# Nanobody design against a YdaT family toxin from Hafnia

Target, a YdaT family toxin protein from Hafnia: MEIKHESIRETLRAWAVETNREYVGGLVAGAYFGLGGTELFMPMSAPTAFHVNQQKLFRWLDSYTPAARQKVRELLPAILKVLPWQRKAKLLRIATREYRLRERAVEFTNSEAKAYVDAFSETVLSAYQVNESRINQPRVFH

Starting nanobody, numbered sequentially along the chain: QVQLQESGGGLVQAGGSLRLSCAASGSLSSTFISGWYRQAPGKQREFVAISGTAGTGYAGSVKGRFTISRDNAKNTVYLQMNSLEPEDTAVYYCNVYTDSQSYWGQGTQVTVSA

Here is the predicted structure of the unmutated complex.
């Protein structure tokens, strides 16, 4: 089950409304570097990194091109690492119905709900990494 | 407008622990981002950890060993460093991004002996 690009965009935009774009972009970029990424963002030690990195992220989120959408898919593990758990839970519910059924069937405290969502997120990330090994990259021949 | 003071560095044997502190003077927004960076002699400053109100990220080389945290009542950011290795030897810098500006501390030396 693939998480839709539009769902990622809407999730990060709603988060940015309650915070700001530099906050969202900075956390995503930091997590991306922590996962071994090197190419998508300006290094966070650079003076303009927060401004530049949010511009990159939100331009990719708003883009219809396959290349920009692939960049957002590469960022999905980083996004899931830094999303507040409630927003992560909402995003993952769109990706899987099994989480919804479990949440409805069992009363959770906030701590238990967070732990469940974080553990489930790691399972989704593991499955997503296996699927990303497939070669399915568009080529532009013009 | 924001001044940062790091402390807690020092000399420690491999396998040991240190806790770095970064006290902020001045006003921080509710959405400030804090981070830790380090620079070994002859190398570029590299990312160690970043934290917002809820999310955190870590460099792969420190994941599982280092923990970034904050105490909003004291306007202080921490880096708990466990299982230290000689390769962790560096000057550690605190960073805070608030109100569209980035602020840096002066650094604190961490030295890990074999």
């Amino acid at each position: 089950m693939e998480i839709k690009h539009e769902s990622i965009r809407e999730t990060l935009r709603a988060w940015a409304v309650e915070t700001n774009r530099e906050y969202v972009g900075g956390l995503v970029a930091g997590a991306y570097f922590g996962l071994g990424g090197t190419e998508l963002f300006m290094p966070m030690s650079a003076p303009t990194a927060f401004h530049v990195n949010q511009q990159k992220l939100f331009r990719w989120l708003d883009s219809y091109t396959p290349a920009a959408r692939q960049k957002v898919r590469e960022l999905l593990p980083a996004i899931l690492k830094v999303l507040p758990w409630q927003r992560k839970a909402k995003l993952l519910r769109i990706a899987t119905r099994e989480y919804r059924l479990r949440e409805r069937a069992v009363e959770f405290t906030n701590s238990e709900a967070k732990a469940y969502v974080d553990a489930f997120s790691e399972t989704v990330l593991s499955a997503y990494q296996v699927n990303e090994s497939r070669i399915n990259q568009p080529r532009v021949f013009h | 407008q924001v001044q940062l003071q790091e402390s807690g560095g020092g000399l420690v044997q491999a396998g040991g622990s240190l806790r770095l502190s970064c006290a902020a003077s001045g006003s921080l927004s509710s959405t400030f981002i804090s981070g830790w960076y380090r620079q070994a002699p002859g190398k570029q400053r590299e990312f160690v950890a970043i934290s917002g109100t809820a999310g955190t990220g870590y460099a792969g080389s420190v994941k599982g060993r280092f923990t970034i945290s904050r105490d909003n009542a004291k306007n202080t950011v921490y880096l708990q460093m466990n299982s230290l290795e000689p390769e962790d030897t560096a000057v550690y810098y605190c960073n805070v991004y608030t109100d569209s500006q980035s602020y840096w501390g002066q650094g604190t030396q961490v030295t890990v002996s074999a």

All structures and binding outcomes here are computed predictions, not measurements.

## CDR2 beside the target's Y23 and L27

The first mutant changes the nanobody's G to I at position 52. It is predicted to bind much more weakly than the parent sequence, here the starting design. G52 only grazes the target's Y23 and L27, and the mutant has no reliable placement. A branched side chain may crowd this spot or restrict a loop shape that glycine allows.

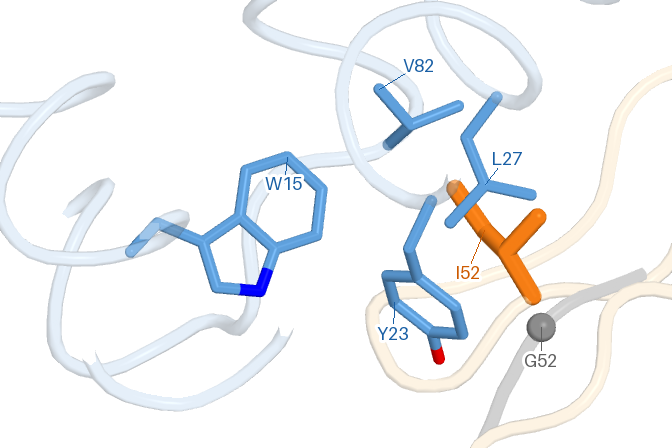
G to I at position 52, overlaid on the parent's pose near W15, Y23, L27 and V82, with the old side chain gray, the new one orange and target residues blue. Each close-up shows one of several predicted models, with close polar atoms joined by dashes; the text follows the consensus of the predictions, so the two can differ.

Next come G to L at position 52, G to L at position 57 and Y to E at position 97. The predicted consequence is greatly weakened binding. In the parent sequence, G57 skims the target's A31, and Y97 of CDR3 rests against the target's E22 and F50. No dependable complex emerges. Glutamate could repel E22, but the two added leucines could equally be responsible.

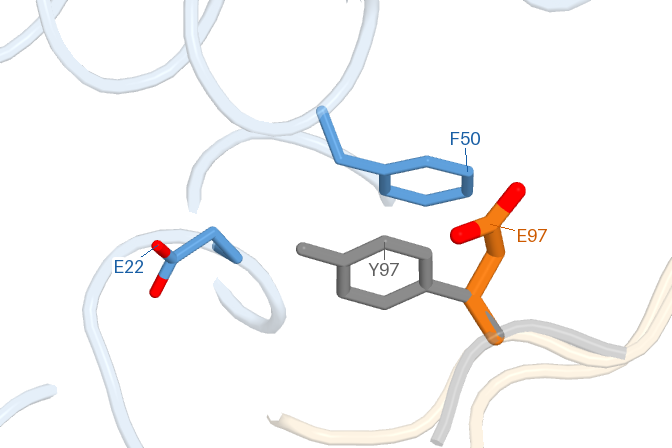
Y to E at position 97, overlaid on the parent's pose beside target E22 and F50.

## The CDR loops around the target's Y23 and F50

The mutant with T to I at position 31, I to F at position 33 and G to A at position 55 is predicted to be strongly affinity-lowering. T31 lies against the target's T19 and Y23 and hydrogen-bonds to N20. I33 touches the target's Y23 and F50, while G55 brushes L27 and V82. The mutant's placement is uncertain. Losing a hydroxyl and adding bulk are both possible causes.

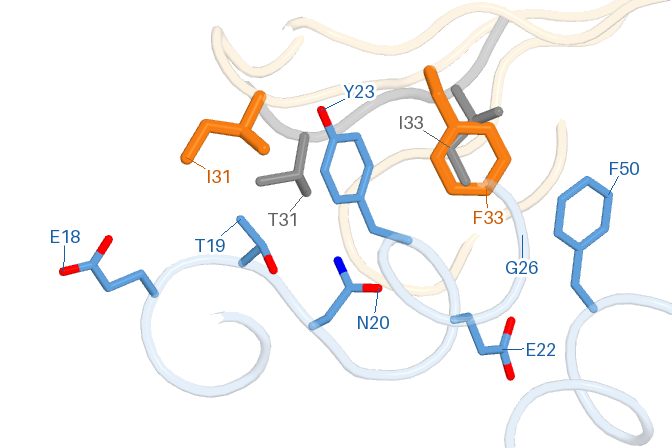
I to F at position 33 and T to I at position 31, with target T19, N20, Y23 and F50.

I to V at position 33 is then made alone. This mutant is expected to be a far weaker binder than the parent sequence, and it finds no convincing position on the target. Valine is one carbon shorter, so it may fail to reach the target's Y23 and F50 rings.

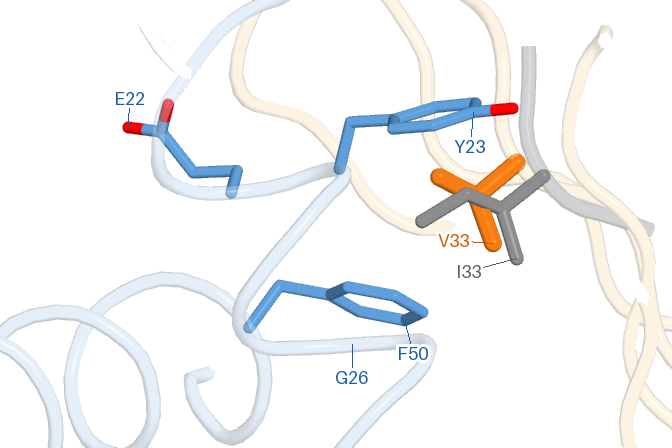
I to V at position 33, with target E22, Y23, G26 and F50.

I to V at position 33 returns with T to L at position 53 and Y to L at position 58. The modelled consequence is sharply weakened binding. T53 hydrogen-bonds to the target's Y23 through both backbone and side chain, and Y58 lightly touches G34. The new complex is unresolved. Leucine cannot make a side-chain hydrogen bond, but V33 already causes a large predicted loss alone.

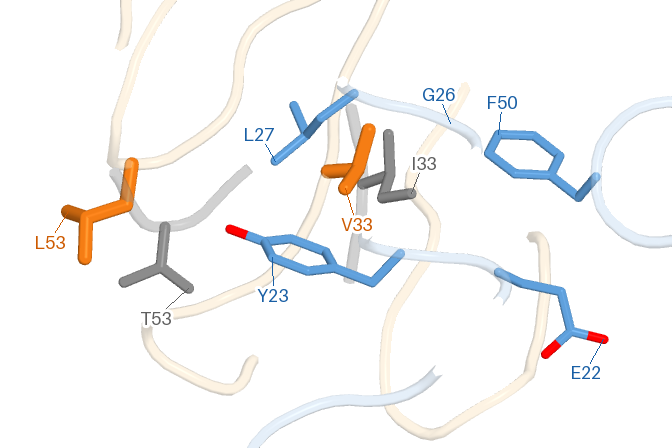
I to V at position 33 and T to L at position 53, near target Y23, L27 and F50.

G to P at position 52, Y to L at position 58 and Y to S at position 97 together rate as strongly affinity-lowering in the prediction. No trustworthy pose is available to explain this. Proline constrains the CDR2 backbone, and serine offers little surface to the target's E22 and F50, so either could contribute.

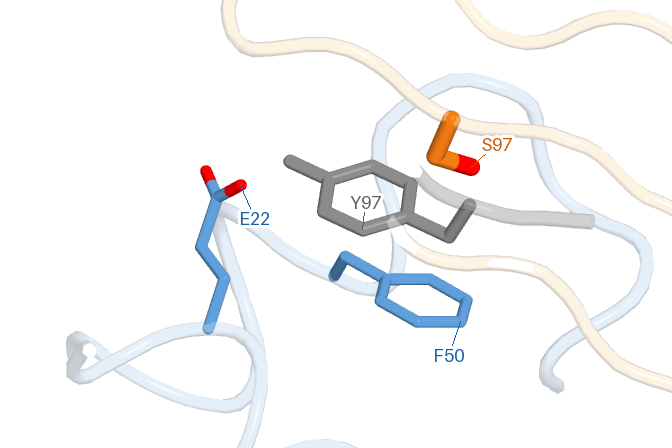
Y to S at position 97, beside target E22 and F50.

The next mutant carries only F to L at position 32. It is predicted to bind far less well than the parent sequence, and it does not dock reliably. F32 makes only glancing contact with the target's Y23, so direct contacts do not explain the loss. Its ring may instead support the shape of CDR1.

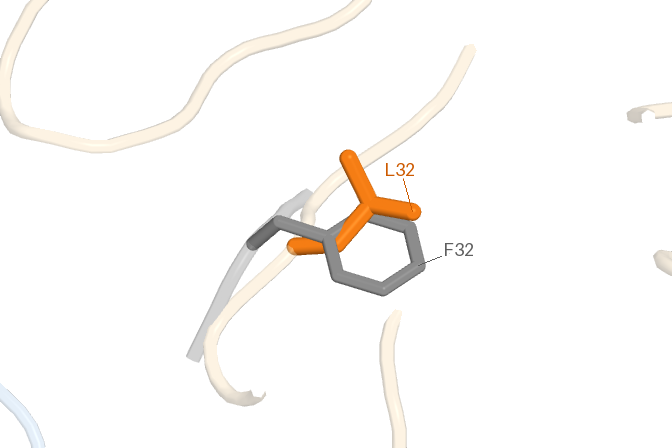
F to L at position 32, with no target residue close enough to be drawn.

For F to Y at position 32, S to T at position 51 and Y to A at position 97, the computed consequence is much weaker binding. F32 and S51 only skim the target's Y23 and L27, respectively, and the mutant's pose is uncertain. Removing the Y97 ring from the target's E22 and F50 is a plausible cause, though it is not isolated.

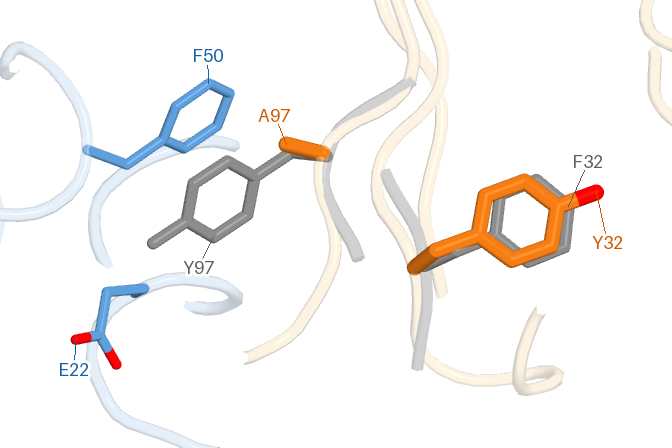
Y to A at position 97 and F to Y at position 32, overlaid on the parent's pose with target E22 and F50.

I to L at position 33 is predicted to be strongly affinity-enhancing. L33 keeps the contacts with the target's Y23 and F50 and adds L27. Leucine is the same size as isoleucine but branches farther from the backbone, which probably suits this hydrophobic patch.

The framework also resettles. The nanobody's F47 trades target F33 for M44, its I50 trades G30 for G26, and its W104 leaves S45. This mutant becomes the parent sequence.

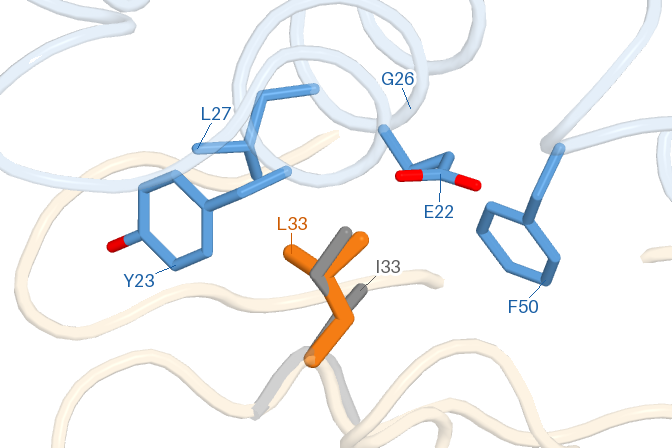
I to L at position 33, with target Y23, G26, L27 and F50.

## Around the target's N20, G30 and A31

The next mutant adds T to H at position 31, A to D at position 54 and G to A at position 57. It is predicted to be a stronger binder than the parent sequence. H31 still lies against the target's T19 and Y23, and bonds to N20 through its own backbone. D54 grazes the target's Y23 and P84, where A54 has no steady contact. A57 sits more firmly than glycine on the target's G30 and A31, whose small size plausibly leaves room for a methyl group.

Elsewhere, the nanobody's R45 gains contact with target S45, while two hydrogen bonds go: T53's side chain to target Y23, and Y58's backbone to target G34. No single replacement can be credited, and all three carry forward into the parent sequence.

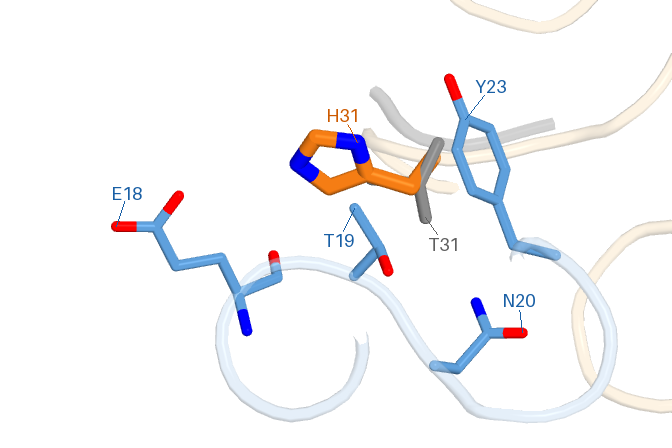
T to H at position 31, with target E18, T19, N20 and Y23.

G to Y at position 52, A to T at position 57 and Y to H at position 97 follow. The expected consequence is greatly weakened binding. Y52 presses against the target's Y23 and L27, and H97 keeps E22 and F50 while adding a hydrogen bond to E22. However, T57 only brushes the target's G30, A31 and K81.

L33 gains target G26, but H31 loses its bond to N20, and the nanobody's I50 loses G26 and F50. The larger CDR2 side chains may be pushing their neighbours off the surface.

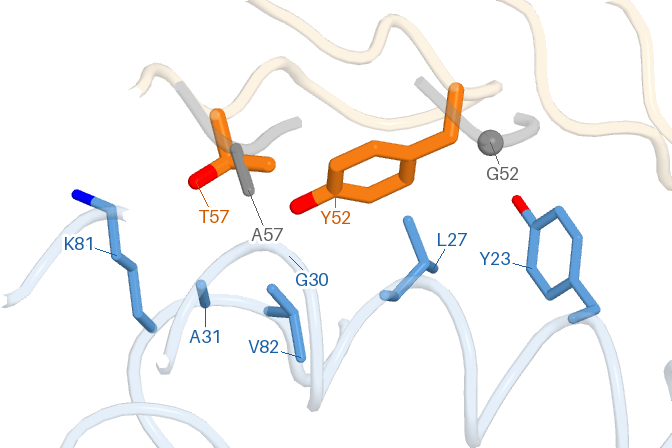
A to T at position 57 and G to Y at position 52, with target Y23, L27, G30 and A31.

The mutant with L to F at position 33, A to T at position 57 and Y to V at position 97 is computed to be strongly affinity-lowering. It has no credible docked arrangement. All three replacements alter established contacts: phenylalanine may overfill the space by the target's Y23 and L27, threonine may crowd G30 and A31, and valine may fall short of F50.

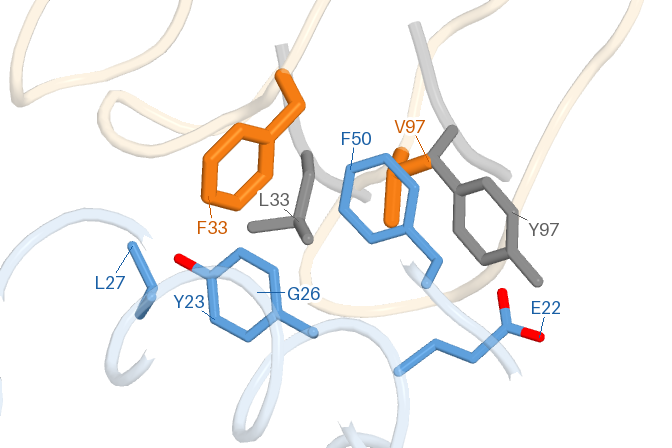
L to F at position 33 and Y to V at position 97, with target E22, Y23, L27 and F50.

## CDR3 and CDR1 near the target's E22 and Y23

Y to H at position 97 is now made alone. This mutant is predicted to bind much more weakly than the parent sequence. The nanobody adopts a different pose. H97 leaves the target's E22 and F50 for W15, Y23, L27, V82 and P84, and hydrogen-bonds to the V82 backbone. Histidine keeps the original site in the earlier triple mutant, so it can fit there, but its smaller, more polar ring probably anchors less well than tyrosine.

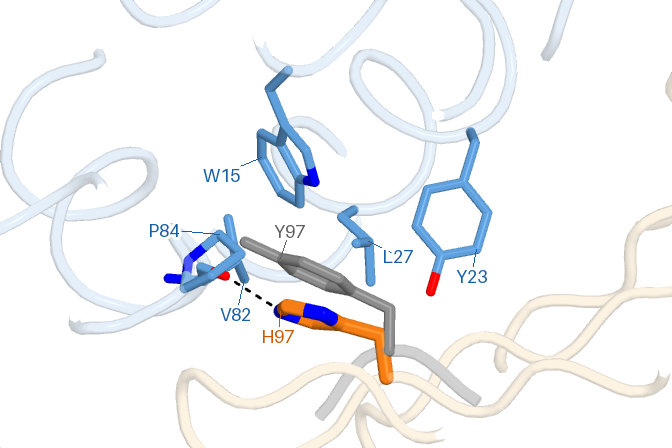
Y to H at position 97, with the old binder overlaid on the new pose near target W15, Y23, L27, V82 and P84.

For L to M at position 33, Y to R at position 58 and Y to Q at position 97, the predicted consequence is weakened binding. M33 retains the target's Y23, L27 and F50, and R58, like tyrosine, only skims G30 and G34. Q97 touches target F50 and hydrogen-bonds to E22 instead of lying against it.

The nanobody's I50 trades target G26 and F50 for L27, and its D99 reaches N20. The new hydrogen bond may not repay the lost aromatic surface, though the replacements cannot be separated.

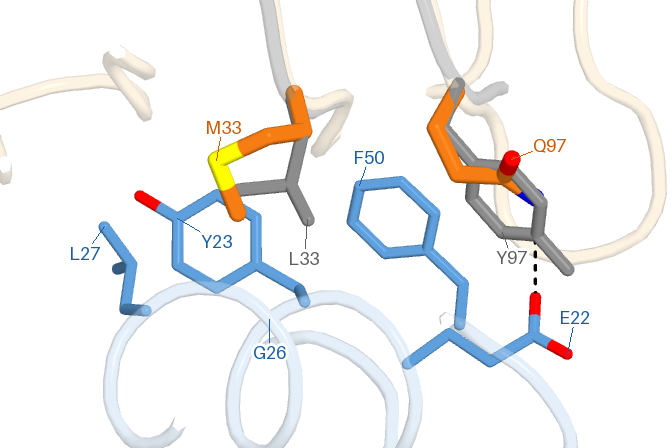
L to M at position 33 and Y to Q at position 97, with target E22, Y23, L27 and F50.

F to Y at position 32, made alone, is predicted to be affinity-preserving. Y32 grazes the target's Y23 just as F32 does, consistent with a position that needs a ring and tolerates a hydroxyl. The parent sequence keeps F32.

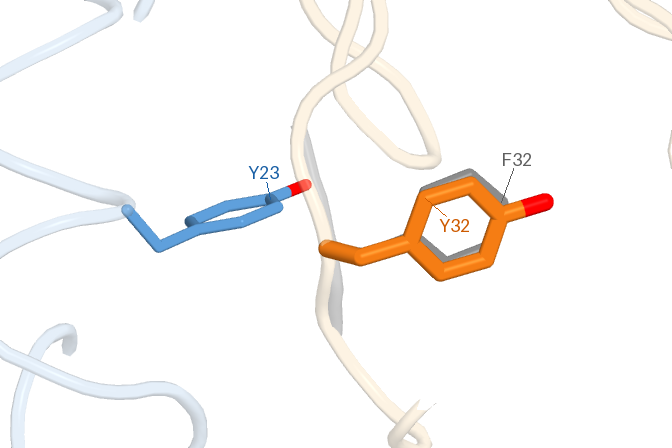
F to Y at position 32, beside target Y23.

## What the target favors

The best design carries H31, L33, D54 and A57. It has a confidently modelled interface and is predicted to bind far better than the start.

Final sequence: QVQLQESGGGLVQAGGSLRLSCAASGSLSSHFLSGWYRQAPGKQREFVAISGTDGTAYAGSVKGRFTISRDNAKNTVYLQMNSLEPEDTAVYYCNVYTDSQSYWGQGTQVTVSA

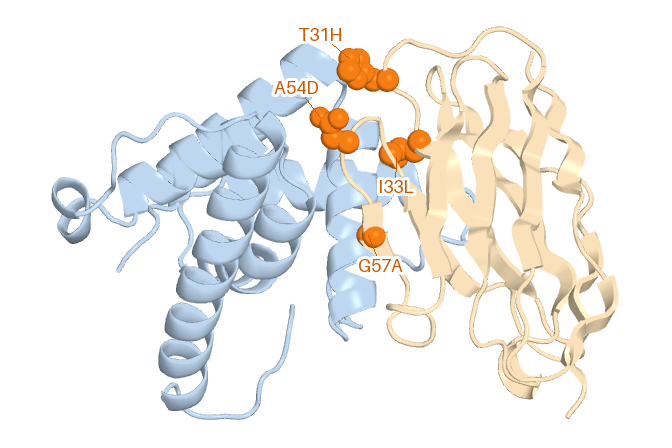
The final complex, with the target pale blue, the nanobody pale orange and side chains that differ from the start as orange spheres.

The predictions favor leucine at nanobody position 33, against the target's Y23, L27 and F50, and tyrosine at 97, against E22 and F50. They also favor an aromatic ring at 32 and glycine at 52. H31 by the target's T19, N20 and Y23, D54 near P84, and a small A57 over G30 and A31 are supported only as a group.

T53's backbone bond to target Y23 completes the loop contacts. The nanobody's I50 covers target G26 and F50, and its framework residues Y37, R45 and F47 meet the target's G30, M44 and S45. These four positions are never varied.

The single replacements to avoid, by prediction, are valine at 33, leucine at 32, isoleucine at 52 and histidine at 97. Phenylalanine at 33, side chains larger than alanine at 57 and the other replacements at 52 and 97 also fare worse, though only in combinations. Overall, the predictions favor a close hydrophobic fit around the target's Y23 and F50, and neither mutant that adds a hydrogen bond to E22 comes out ahead.